Designing an antibody Fv against a Thermococcus AsnC/Lrp ligand-binding domain

This site posed a problem of mixed chemistry: its largely helical surface put acidic and basic side chains close together, with aromatic and aliphatic ones among them. A binder had to cover the nonpolar parts while accommodating both kinds of charge. The target was a Thermococcus protein containing the ligand-binding domain of an AsnC/Lrp transcription regulator.

Target sequence: MKSILLIRGFRGCEKFIDYYLKIHSFPKEIFLVEGEYNIIAEIEYEDYESFKKLVSELCKLHEVSKITILNVKNLS

Starting Fv: VH: EVQLQESGPGLAKPSQTLSLTCSVTGSSITDDYWNWIRKFPGNKLEYMGYISSRGYAYYNPSLKSQISITRDTSKNHYYLQLNSVTTEDTATYYCARETVMQMGFDVWGTGTTVTVSS VL: DIVLTQSPASLPVSLGQRATISCRASKSVTQNGISFLHWYQQKPGQPPKPLIYLASKLASGVPARFSGSGSGTDFTLNIHPVEEEDAATYYCQHSFSSPETFGGGTKLEIK

Modelled complex:
């Protein structure tokens, strides 16, 4: 299963979020971006409940103001 | 073994632009976070900023109007430029690596001392 | 900015004794059980050397006589037993938020 996280946080928080994602998940890609969001993360996971817990913990980080989840659908 | 080495002018005059180079061997600067830190004569350390694995630069807000951090991936070098220096910028300048899995500065260069004086 | 206050500024200690160095943060540097607080050793004429990362984890090649503890705002570096080569200045540093900051240092001196 794969999802895309669009993360908005304070400038300079990118190392903190990058670290947090990598110790709790194995993201396939992380991009530092400019615009409404600061970080785009591609997350692959086997268990949806573990993914939901990760997103819940990310939303609680004081450096994070917004997370948008895009679930990737297979077209097979 | 990862090694970092700073190089720079040693002396600068007030109002000049200070340019320093960090030469990296044993690892690619397209991985991890590559930082600049300086130590003032009173032994106080100041974090200056980083350049990321993808070339995104972050600067300490206190330096934002003066500082630029860039890189040349073909040489595996990254650079510090500090504009309009004053005698308060006299310090030993260090480059340092920070890996995402071990936060904090795990490998440091040997340091280069820059004196800013008339 | 999060201010890190180290105490004492100077710490004379006898060989074989315990040295205890404190770092206090003006704001918590801990979230979800992870403390973003690091310790460095610096000897004259040398760059800082990593000792402890994430409050309590030993950096590579660091002897077991070094240990770190604490969470939230209060952190401690312990050295036991103190050896001759431990004479140095010790710095704490946080990577919890922007900007990262350092403590003012603690100079360990062998009596």
């Amino acid at each position: 299963m794969k999802s895309i996280l669009l993360i908005r946080g304070f400038r300079g928080c990118e190392k903190f979020i990058d670290y947090y994602l990598k110790i709790h998940s194995f993201p396939k890609e992380i991009f530092l971006v400019e615009g409404e969001y600061n970080i785009i993360a591609e997350i692959e996971y086997e268990d949806y409940e573990s993914f939901k817990k990760l997103v819940s913990e990310l939303c609680k980080l004081h450096e994070v103001s917004k997370i948008t989840i895009l679930n990737v659908k297979n077209l097979s | 073994e990862v090694q970092l080495q700073e190089s720079g002018p040693g002396l600068a005059k007030p109002s000049q632009t200070l340019s320093l180079t960090c030469s990296v061997t044993g690892s690619s600067i397209t991985d991890d976070y590559w930082n600049w830190i300086r130590k003032f004569p009173g032994n106080k350390l100041e974090y200056m900023g980083y350049i990321s694995s993808r070339g995104y630069a972050y600067y300490n807000p206190s330096l934002k109007s003066q500082i630029s951090i860039t890189r040349d991936t073909s040489k595996n070098h990254y650079y510090l430029q500090l504009n309009s220096v004053t005698t308060e910028d006299t310090a030993t300048y260090y480059c340092a690596r920070e890996t995402v899995m071990q936060m904090g500065f795990d490998v440091w260069g040997t340091g280069t001392t820059v004196t800013v004086s008339s | 900015d999060i201010v890190l206050t180290q105490s004492p500024a100077s710490l004379p200690v006898s060989l074989g004794q315990r040295a205890t160095i404190s770092c206090r943060a003006s704001k918590s540097v801990t979230q979800n059980g992870i403390s973003f607080l690091h310790w460095y050793q610096q000897k004259p004429g040398q760059p800082p050397k990593p000792l402890i990362y994430l409050a309590s984890k030993l950096a590579s090649g660091v002897p077991a006589r070094f240990s770190g503890s604490g969470s939230g705002t209060d952190f401690t570096l312990n050295i036991h037993p103190v050896e001759e080569e431990d004479a140095a200045t010790y710095y704490c540093q946080h990577s919890f938020s922007s900007p990262e900051t350092f403590g003012g240092g603690t100079k360990l001196e062998i009596k």

All structures and binding changes here were computational predictions, not experimental observations. Residues are numbered sequentially along each chain, not by an antibody scheme.

1. The predicted effect of heavy-chain Y50R with light-chain Q31E, judged against the starting design, was a large reduction in binding. Y50 had rested against target K15, while Q31 had touched target L61 and hydrogen-bonded to the K60 backbone. The variant could not be placed reliably, so repulsion between the new arginine and K15 was only a possible explanation.

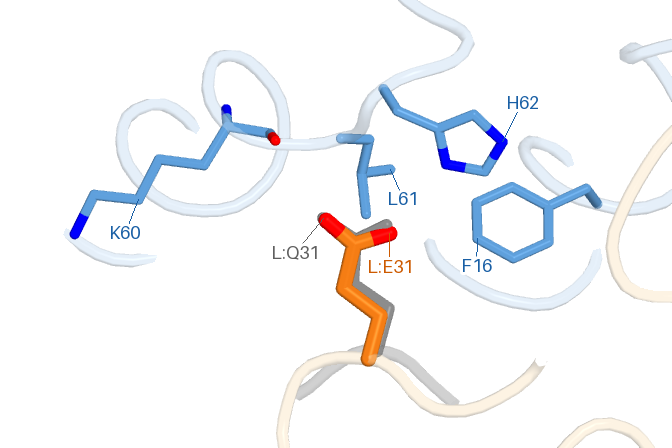
Light-chain Q31E overlaid on the earlier pose near target K60 and L61, with the old side chain gray, the new orange and target residues blue. Throughout, dashed lines are the polar contacts of just the one model drawn; only those that persist from model to model count as bonds in the text.

2. Heavy-chain Y56N with light-chain S98A, versus the running best: the two were predicted to bind about equally. The smaller N56 only grazed target L32, and heavy-chain R54 lost its salt bridge to target E29. A new backbone hydrogen bond from A98 to target E63 may have compensated. The starting design was retained.

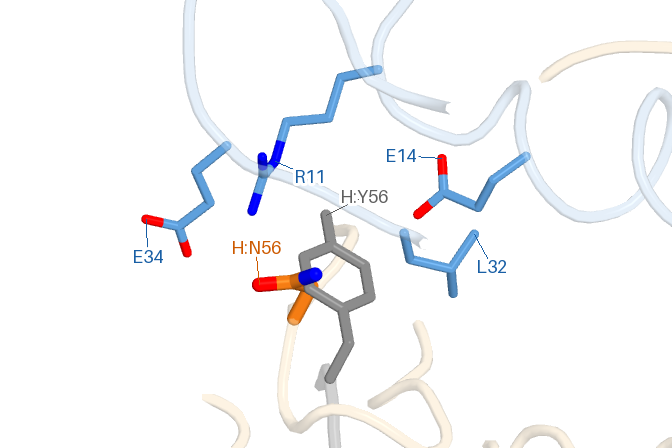
Heavy-chain Y56N beside target R11, E14, L32 and E34.

3. The model suggested that heavy-chain Y50D and Y56N left affinity lower than before. The tyrosines had lain against target K15 and L32, respectively, and no dependable structure emerged without them. Since Y56N had been tolerated in another pairing, suspicion fell on position 50, where a charge complementary to K15 apparently could not substitute for a ring.

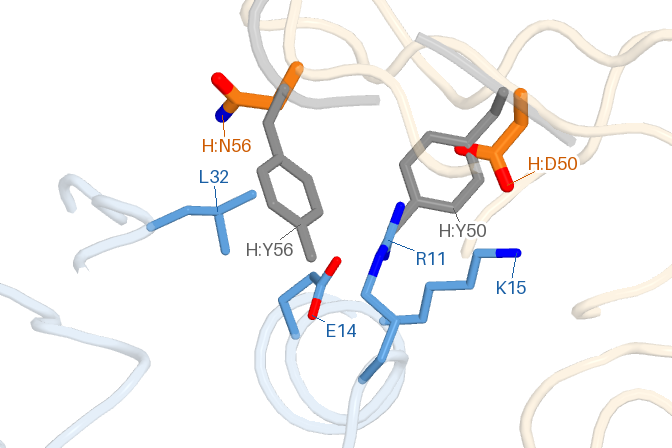
Heavy-chain Y50D and Y56N with target R11, E14, K15 and L32.

4. Light-chain Q31H and N32F produced tighter predicted binding. H31 kept the glutamine's contacts with target L61 and the K60 backbone, added a hydrogen bond to target Y20, and reached E57. Where N32 had only skimmed the surface, F32 lay against target E57 and K60. The rings plausibly helped by covering the nonpolar stems of these charged residues. Both replacements entered the running best.

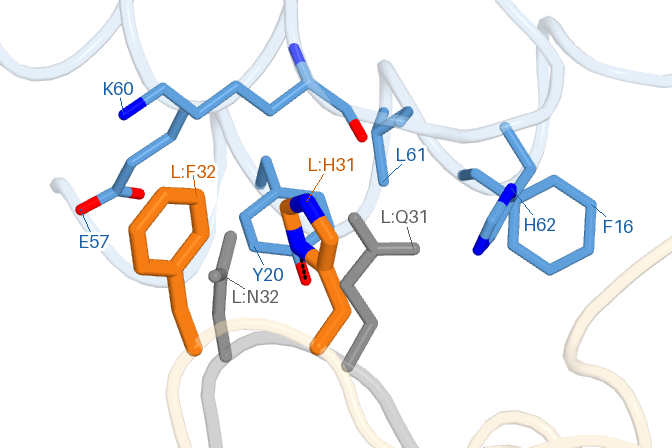
Light-chain Q31H and N32F among target Y20, E57, K60 and L61.

5. For heavy-chain Y50V with light-chain F32W, the predicted outcome was a large loss of affinity. In the running best, Y50 had touched target K15 and hydrogen-bonded to E14 and the G12 backbone. Valine lacked that reach, and tryptophan may have fitted poorly against target E57 and K60, but the variant's geometry was too uncertain to tell.

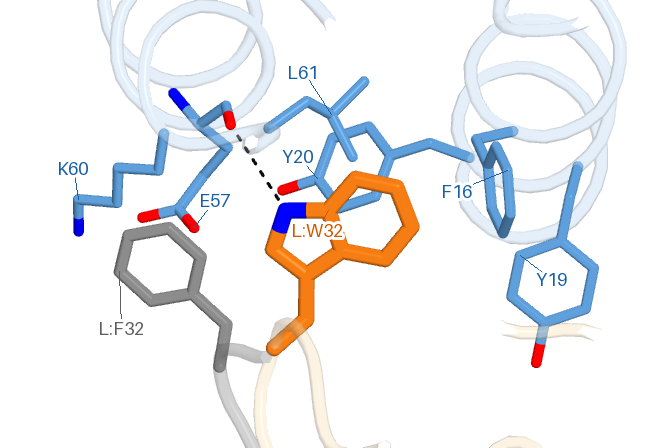
Light-chain F32W near target Y20, E57, K60 and L61.

6. According to the model, heavy-chain R54Y with light-chain F96Y likely diminished binding. R54's salt bridge to target E29 gave way to a glancing contact with I30. Y96, with its added hydroxyl, only brushed target H62, against which phenylalanine had rested. Either the lost charge pair or the looser ring contact could have been responsible.

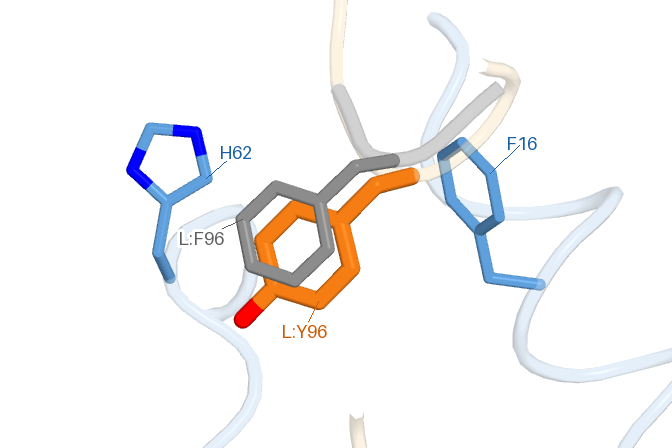
Light-chain F96Y beside target F16 and H62.

7. The computed effect of light-chain F32I and E100K was a large reduction in binding. F32 had covered target E57 and K60, and E100 had formed a salt bridge with target K15. No trustworthy pose was obtained, but the pair removed a ring and presumably set one lysine against another.

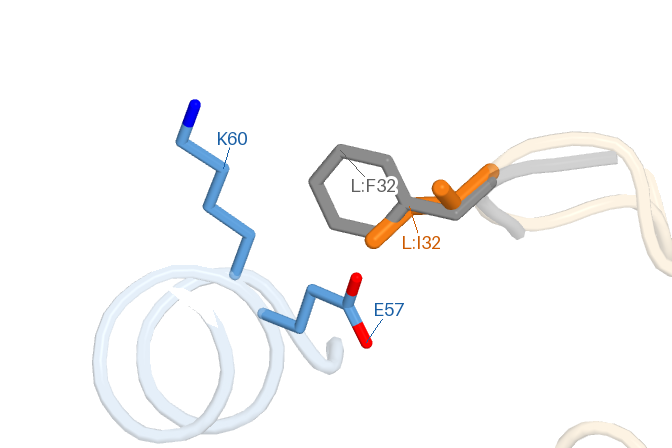
Light-chain F32I overlaid on the earlier pose beside target E57 and K60.

8. Heavy-chain Y56N with light-chain F32L, versus the running best: the variant was predicted to bind more weakly. N56 still met target L32. The new leucine kept target E57 but missed K60, and light-chain H31 lost its hydrogen bond to target Y20. This suggested that hydrophobicity alone was insufficient at light-chain position 32, and that shape mattered.

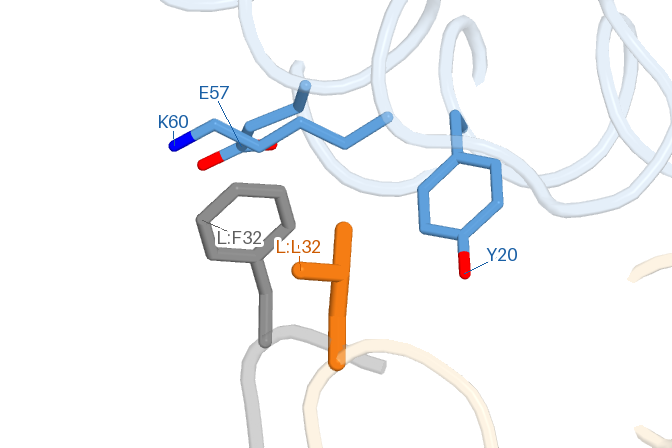
Light-chain F32L with target Y20, E57 and K60.

9. The model suggested that light-chain H31Q and F32Q left affinity lower than before. The glutamines found hydrogen bonds to target H62 and the E57 backbone, but gave up the rings' contacts with target Y20 and K60. The new polar bonds apparently did not repay the lost coverage.

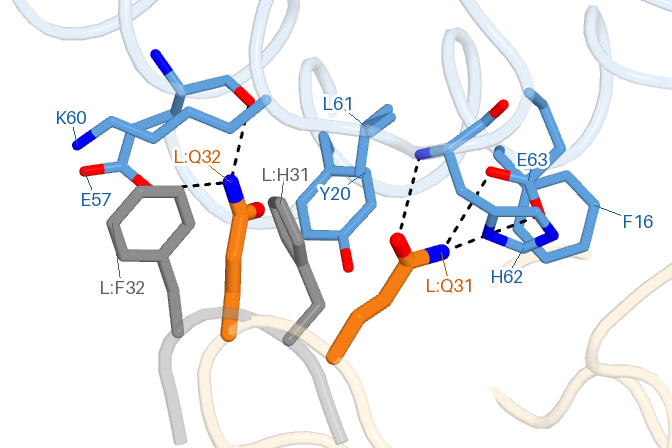
Light-chain H31Q and F32Q among target Y20, E57, K60 and H62.

10. Heavy-chain Y50W with light-chain S97R produced much tighter predicted binding. W50 gave up tyrosine's hydrogen bonds but spanned target K15 and L32, while heavy-chain N35 and Y47 gained hydrogen bonds to K15. S97 had hardly reached the target, whereas R97 lay along target H62 and formed a salt bridge with E63. The broader ring and the new charge pair may both have contributed, and both were carried forward.

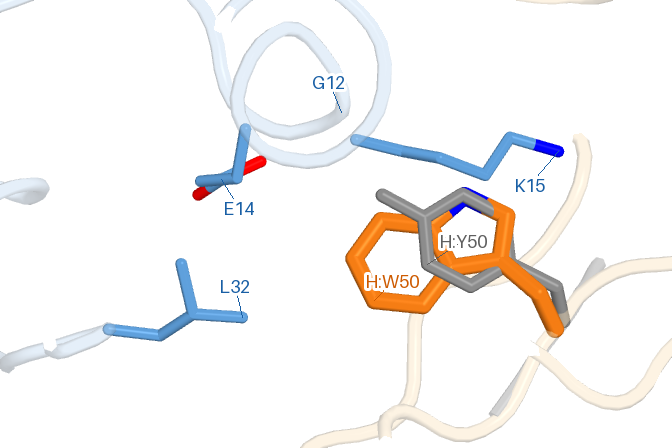
Heavy-chain Y50W near target G12, E14, K15 and L32.

11. For heavy-chain Y33V and E98D, the prediction was a large loss of affinity. Y33 had contacted target K15 and Y19 and hydrogen-bonded to D18, while E98 had paired with the charge of K15. The variant had no reliable pose. Both side chains became shorter, so lost reach was a plausible cause even with the negative charge preserved.

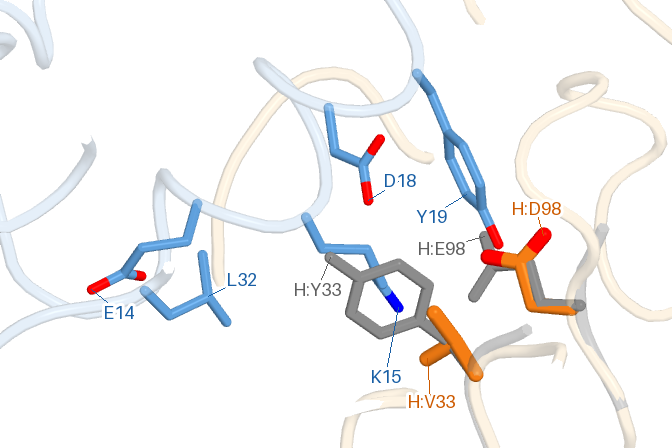
Heavy-chain Y33V and E98D overlaid on the earlier pose near target K15, D18 and Y19.

12. From what the model said, heavy-chain W50Y with light-chain F32L likely weakened binding greatly. Y50 regained a hydrogen bond to target E14 but lost target L32, and heavy-chain N35 no longer bonded to target K15. The leucine again missed target K60, although it touched Y20. Both positions seemed to benefit from the surface their previous rings had supplied.

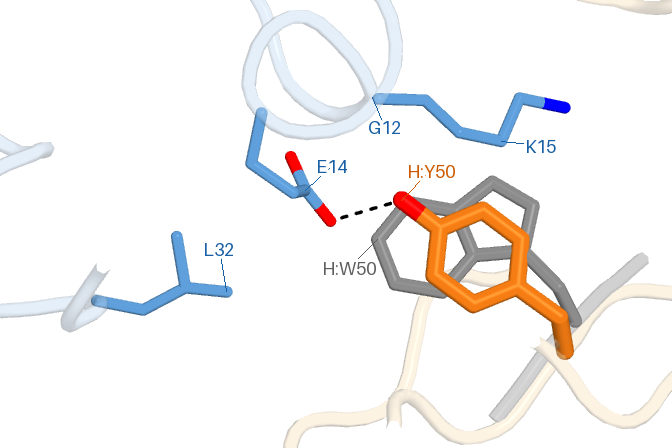
Heavy-chain W50Y near target G12, E14, K15 and L32.

13. The modelled effect of heavy-chain E98K with light-chain F32R was a large reduction in binding. E98 had formed a salt bridge with target K15, and F32 had rested on target E57 and K60. Each replacement could have brought a positive charge near a target lysine, although no credible complex was available to support that reading.

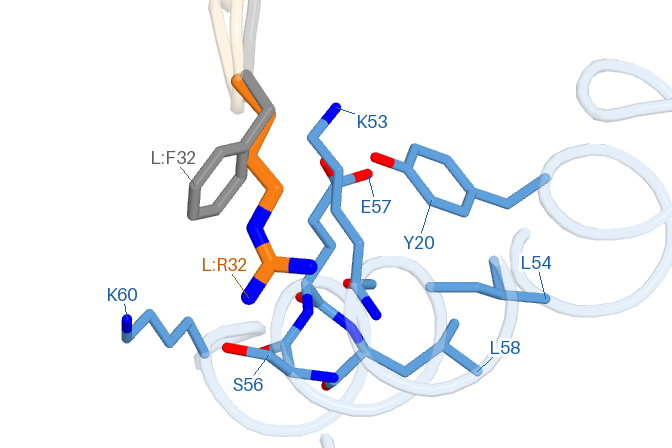
Light-chain F32R overlaid on the earlier pose near target Y20, S56, E57 and K60.

14. Heavy-chain E98I with light-chain F96N, versus the running best: the variant was predicted to bind far more weakly. Isoleucine could not pair with the charge of target K15, and asparagine lacked the ring that had met target F16 and L61. The binding geometry was unresolved, and the two costs could not be separated.

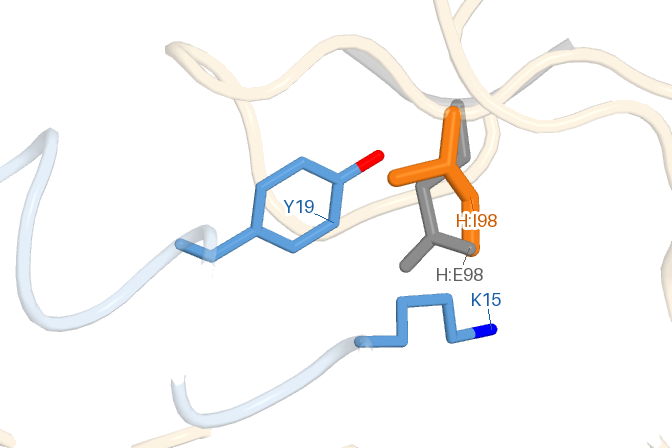
Heavy-chain E98I overlaid on the earlier pose beside target K15 and Y19.

15. The model suggested that light-chain H31V and S95N left affinity far lower than before. V31 retained target Y20 and L61 but lost K60 and the hydrogen bond to the E57 backbone. Position 95 made only marginal contact either way. That pointed toward histidine's reach and polarity, without excluding an indirect cost from N95.

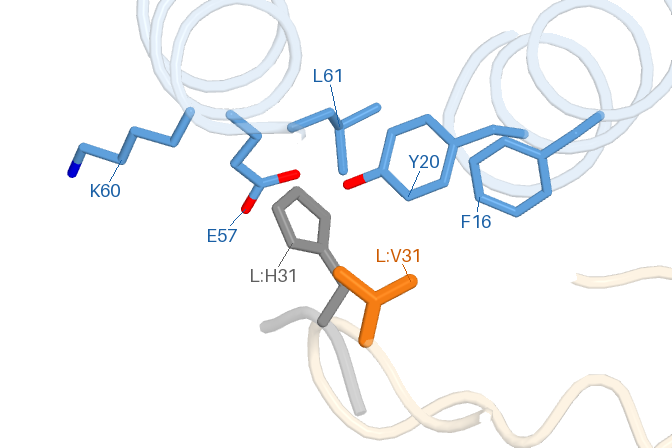
Light-chain H31V among target Y20, E57, K60 and L61.

16. Heavy-chain Y56D with light-chain E100G produced tighter predicted binding. D56 turned a hydrogen bond with target R11 into a salt bridge and still touched L32, though it sat near the like charge of target E14. Heavy-chain S52 gained a hydrogen bond to E14. Glycine gave up E100's salt bridge to target K15, which also lost its bonds to heavy-chain N35 and Y47. The gains around R11 and E14 may have outweighed these losses. Both replacements joined the running best.

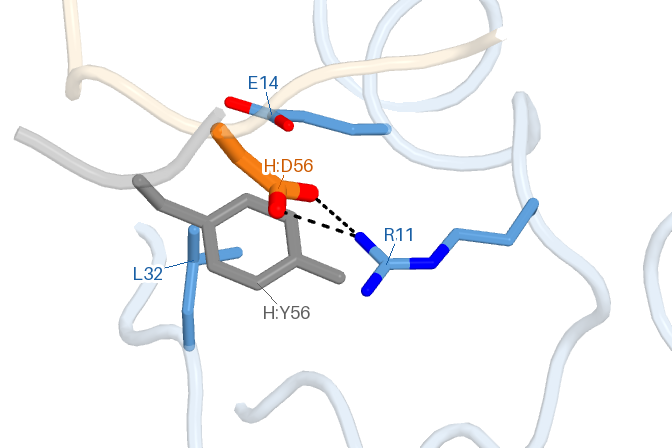
Heavy-chain Y56D beside target R11, E14 and L32.

17. For light-chain H31Q and G100E, the predicted outcome was a large loss of affinity. E100 restored the salt bridge to target K15, but Q31 lost histidine's contacts with target Y20 and E57. Heavy-chain Y33 and S52 also lost hydrogen bonds to the target's K15 backbone and E14, respectively. One recovered charge pair apparently could not offset these changes.

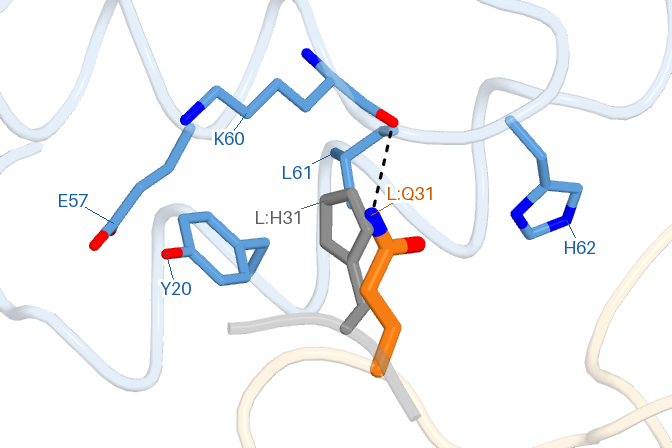
Light-chain H31Q with target Y20, E57, K60 and L61.

18. According to the model, heavy-chain R54Q with light-chain R97Q likely diminished binding sharply. R54 had by then formed salt bridges with target E14 and D18, whereas Q54 only hydrogen-bonded to the I30 backbone. R97 had lain against and hydrogen-bonded to target H62, which Q97 scarcely reached. Arginine's charge and length probably both mattered.

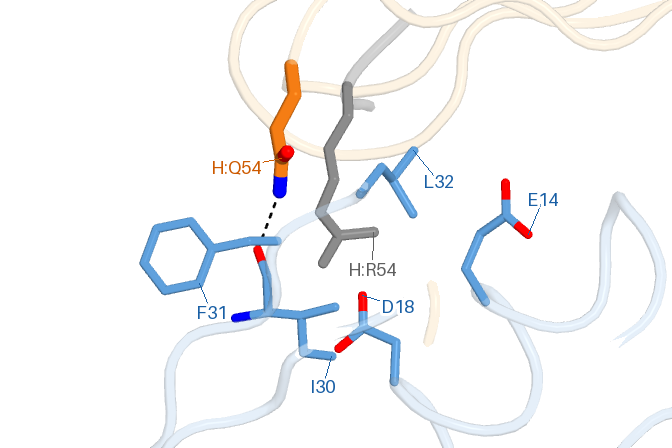
Heavy-chain R54Q near target E14, D18, I30 and L32.

The overall best design came from trial 16 and was predicted to bind far better than the start, with a confidently modelled interface. It carried heavy-chain Y50W and Y56D, plus light-chain Q31H, N32F, S97R and E100G.

Final Fv: VH: EVQLQESGPGLAKPSQTLSLTCSVTGSSITDDYWNWIRKFPGNKLEYMGWISSRGDAYYNPSLKSQISITRDTSKNHYYLQLNSVTTEDTATYYCARETVMQMGFDVWGTGTTVTVSS VL: DIVLTQSPASLPVSLGQRATISCRASKSVTHFGISFLHWYQQKPGQPPKPLIYLASKLASGVPARFSGSGSGTDFTLNIHPVEEEDAATYYCQHSFRSPGTFGGGTKLEIK

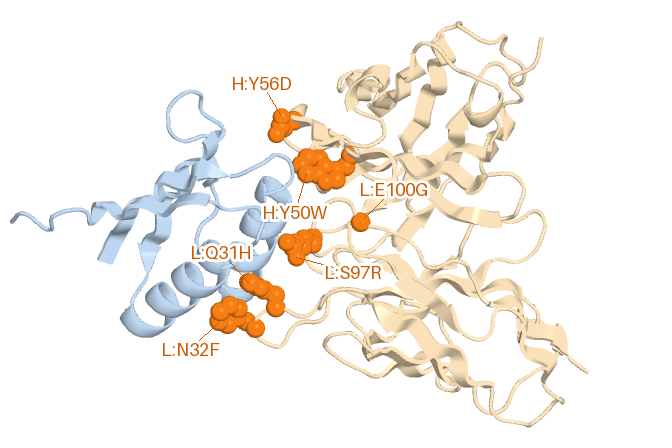
The final complex, with the target pale blue, the binder pale orange and side chains differing from the start as orange spheres.

Because replacements came in pairs, what the target wanted at each position remained an inference. Over target Y20, E57, K60 and L61, the predictions favored a hydrogen-bonding ring at light-chain 31 (histidine) and a flat nonpolar one at 32 (phenylalanine). Nearby, they favored light-chain F96 against target F16 and the long light-chain R97 toward target H62 and E63.

Around target G12, K15 and D18, they favored aromatic heavy-chain Y33 and W50, with heavy-chain E98 answering the charge of K15. A second acid at light-chain 100 was dispensable, at least alongside heavy-chain D56. That aspartate suited target R11, while heavy-chain R54 suited target E14 and D18.

The changes to avoid, by these predictions, were adding positive charge near target K15, shortening or neutralizing the side chains at heavy-chain 54 and 98, and removing the rings at heavy-chain 33 and 50 or light-chain 31, 32 and 96.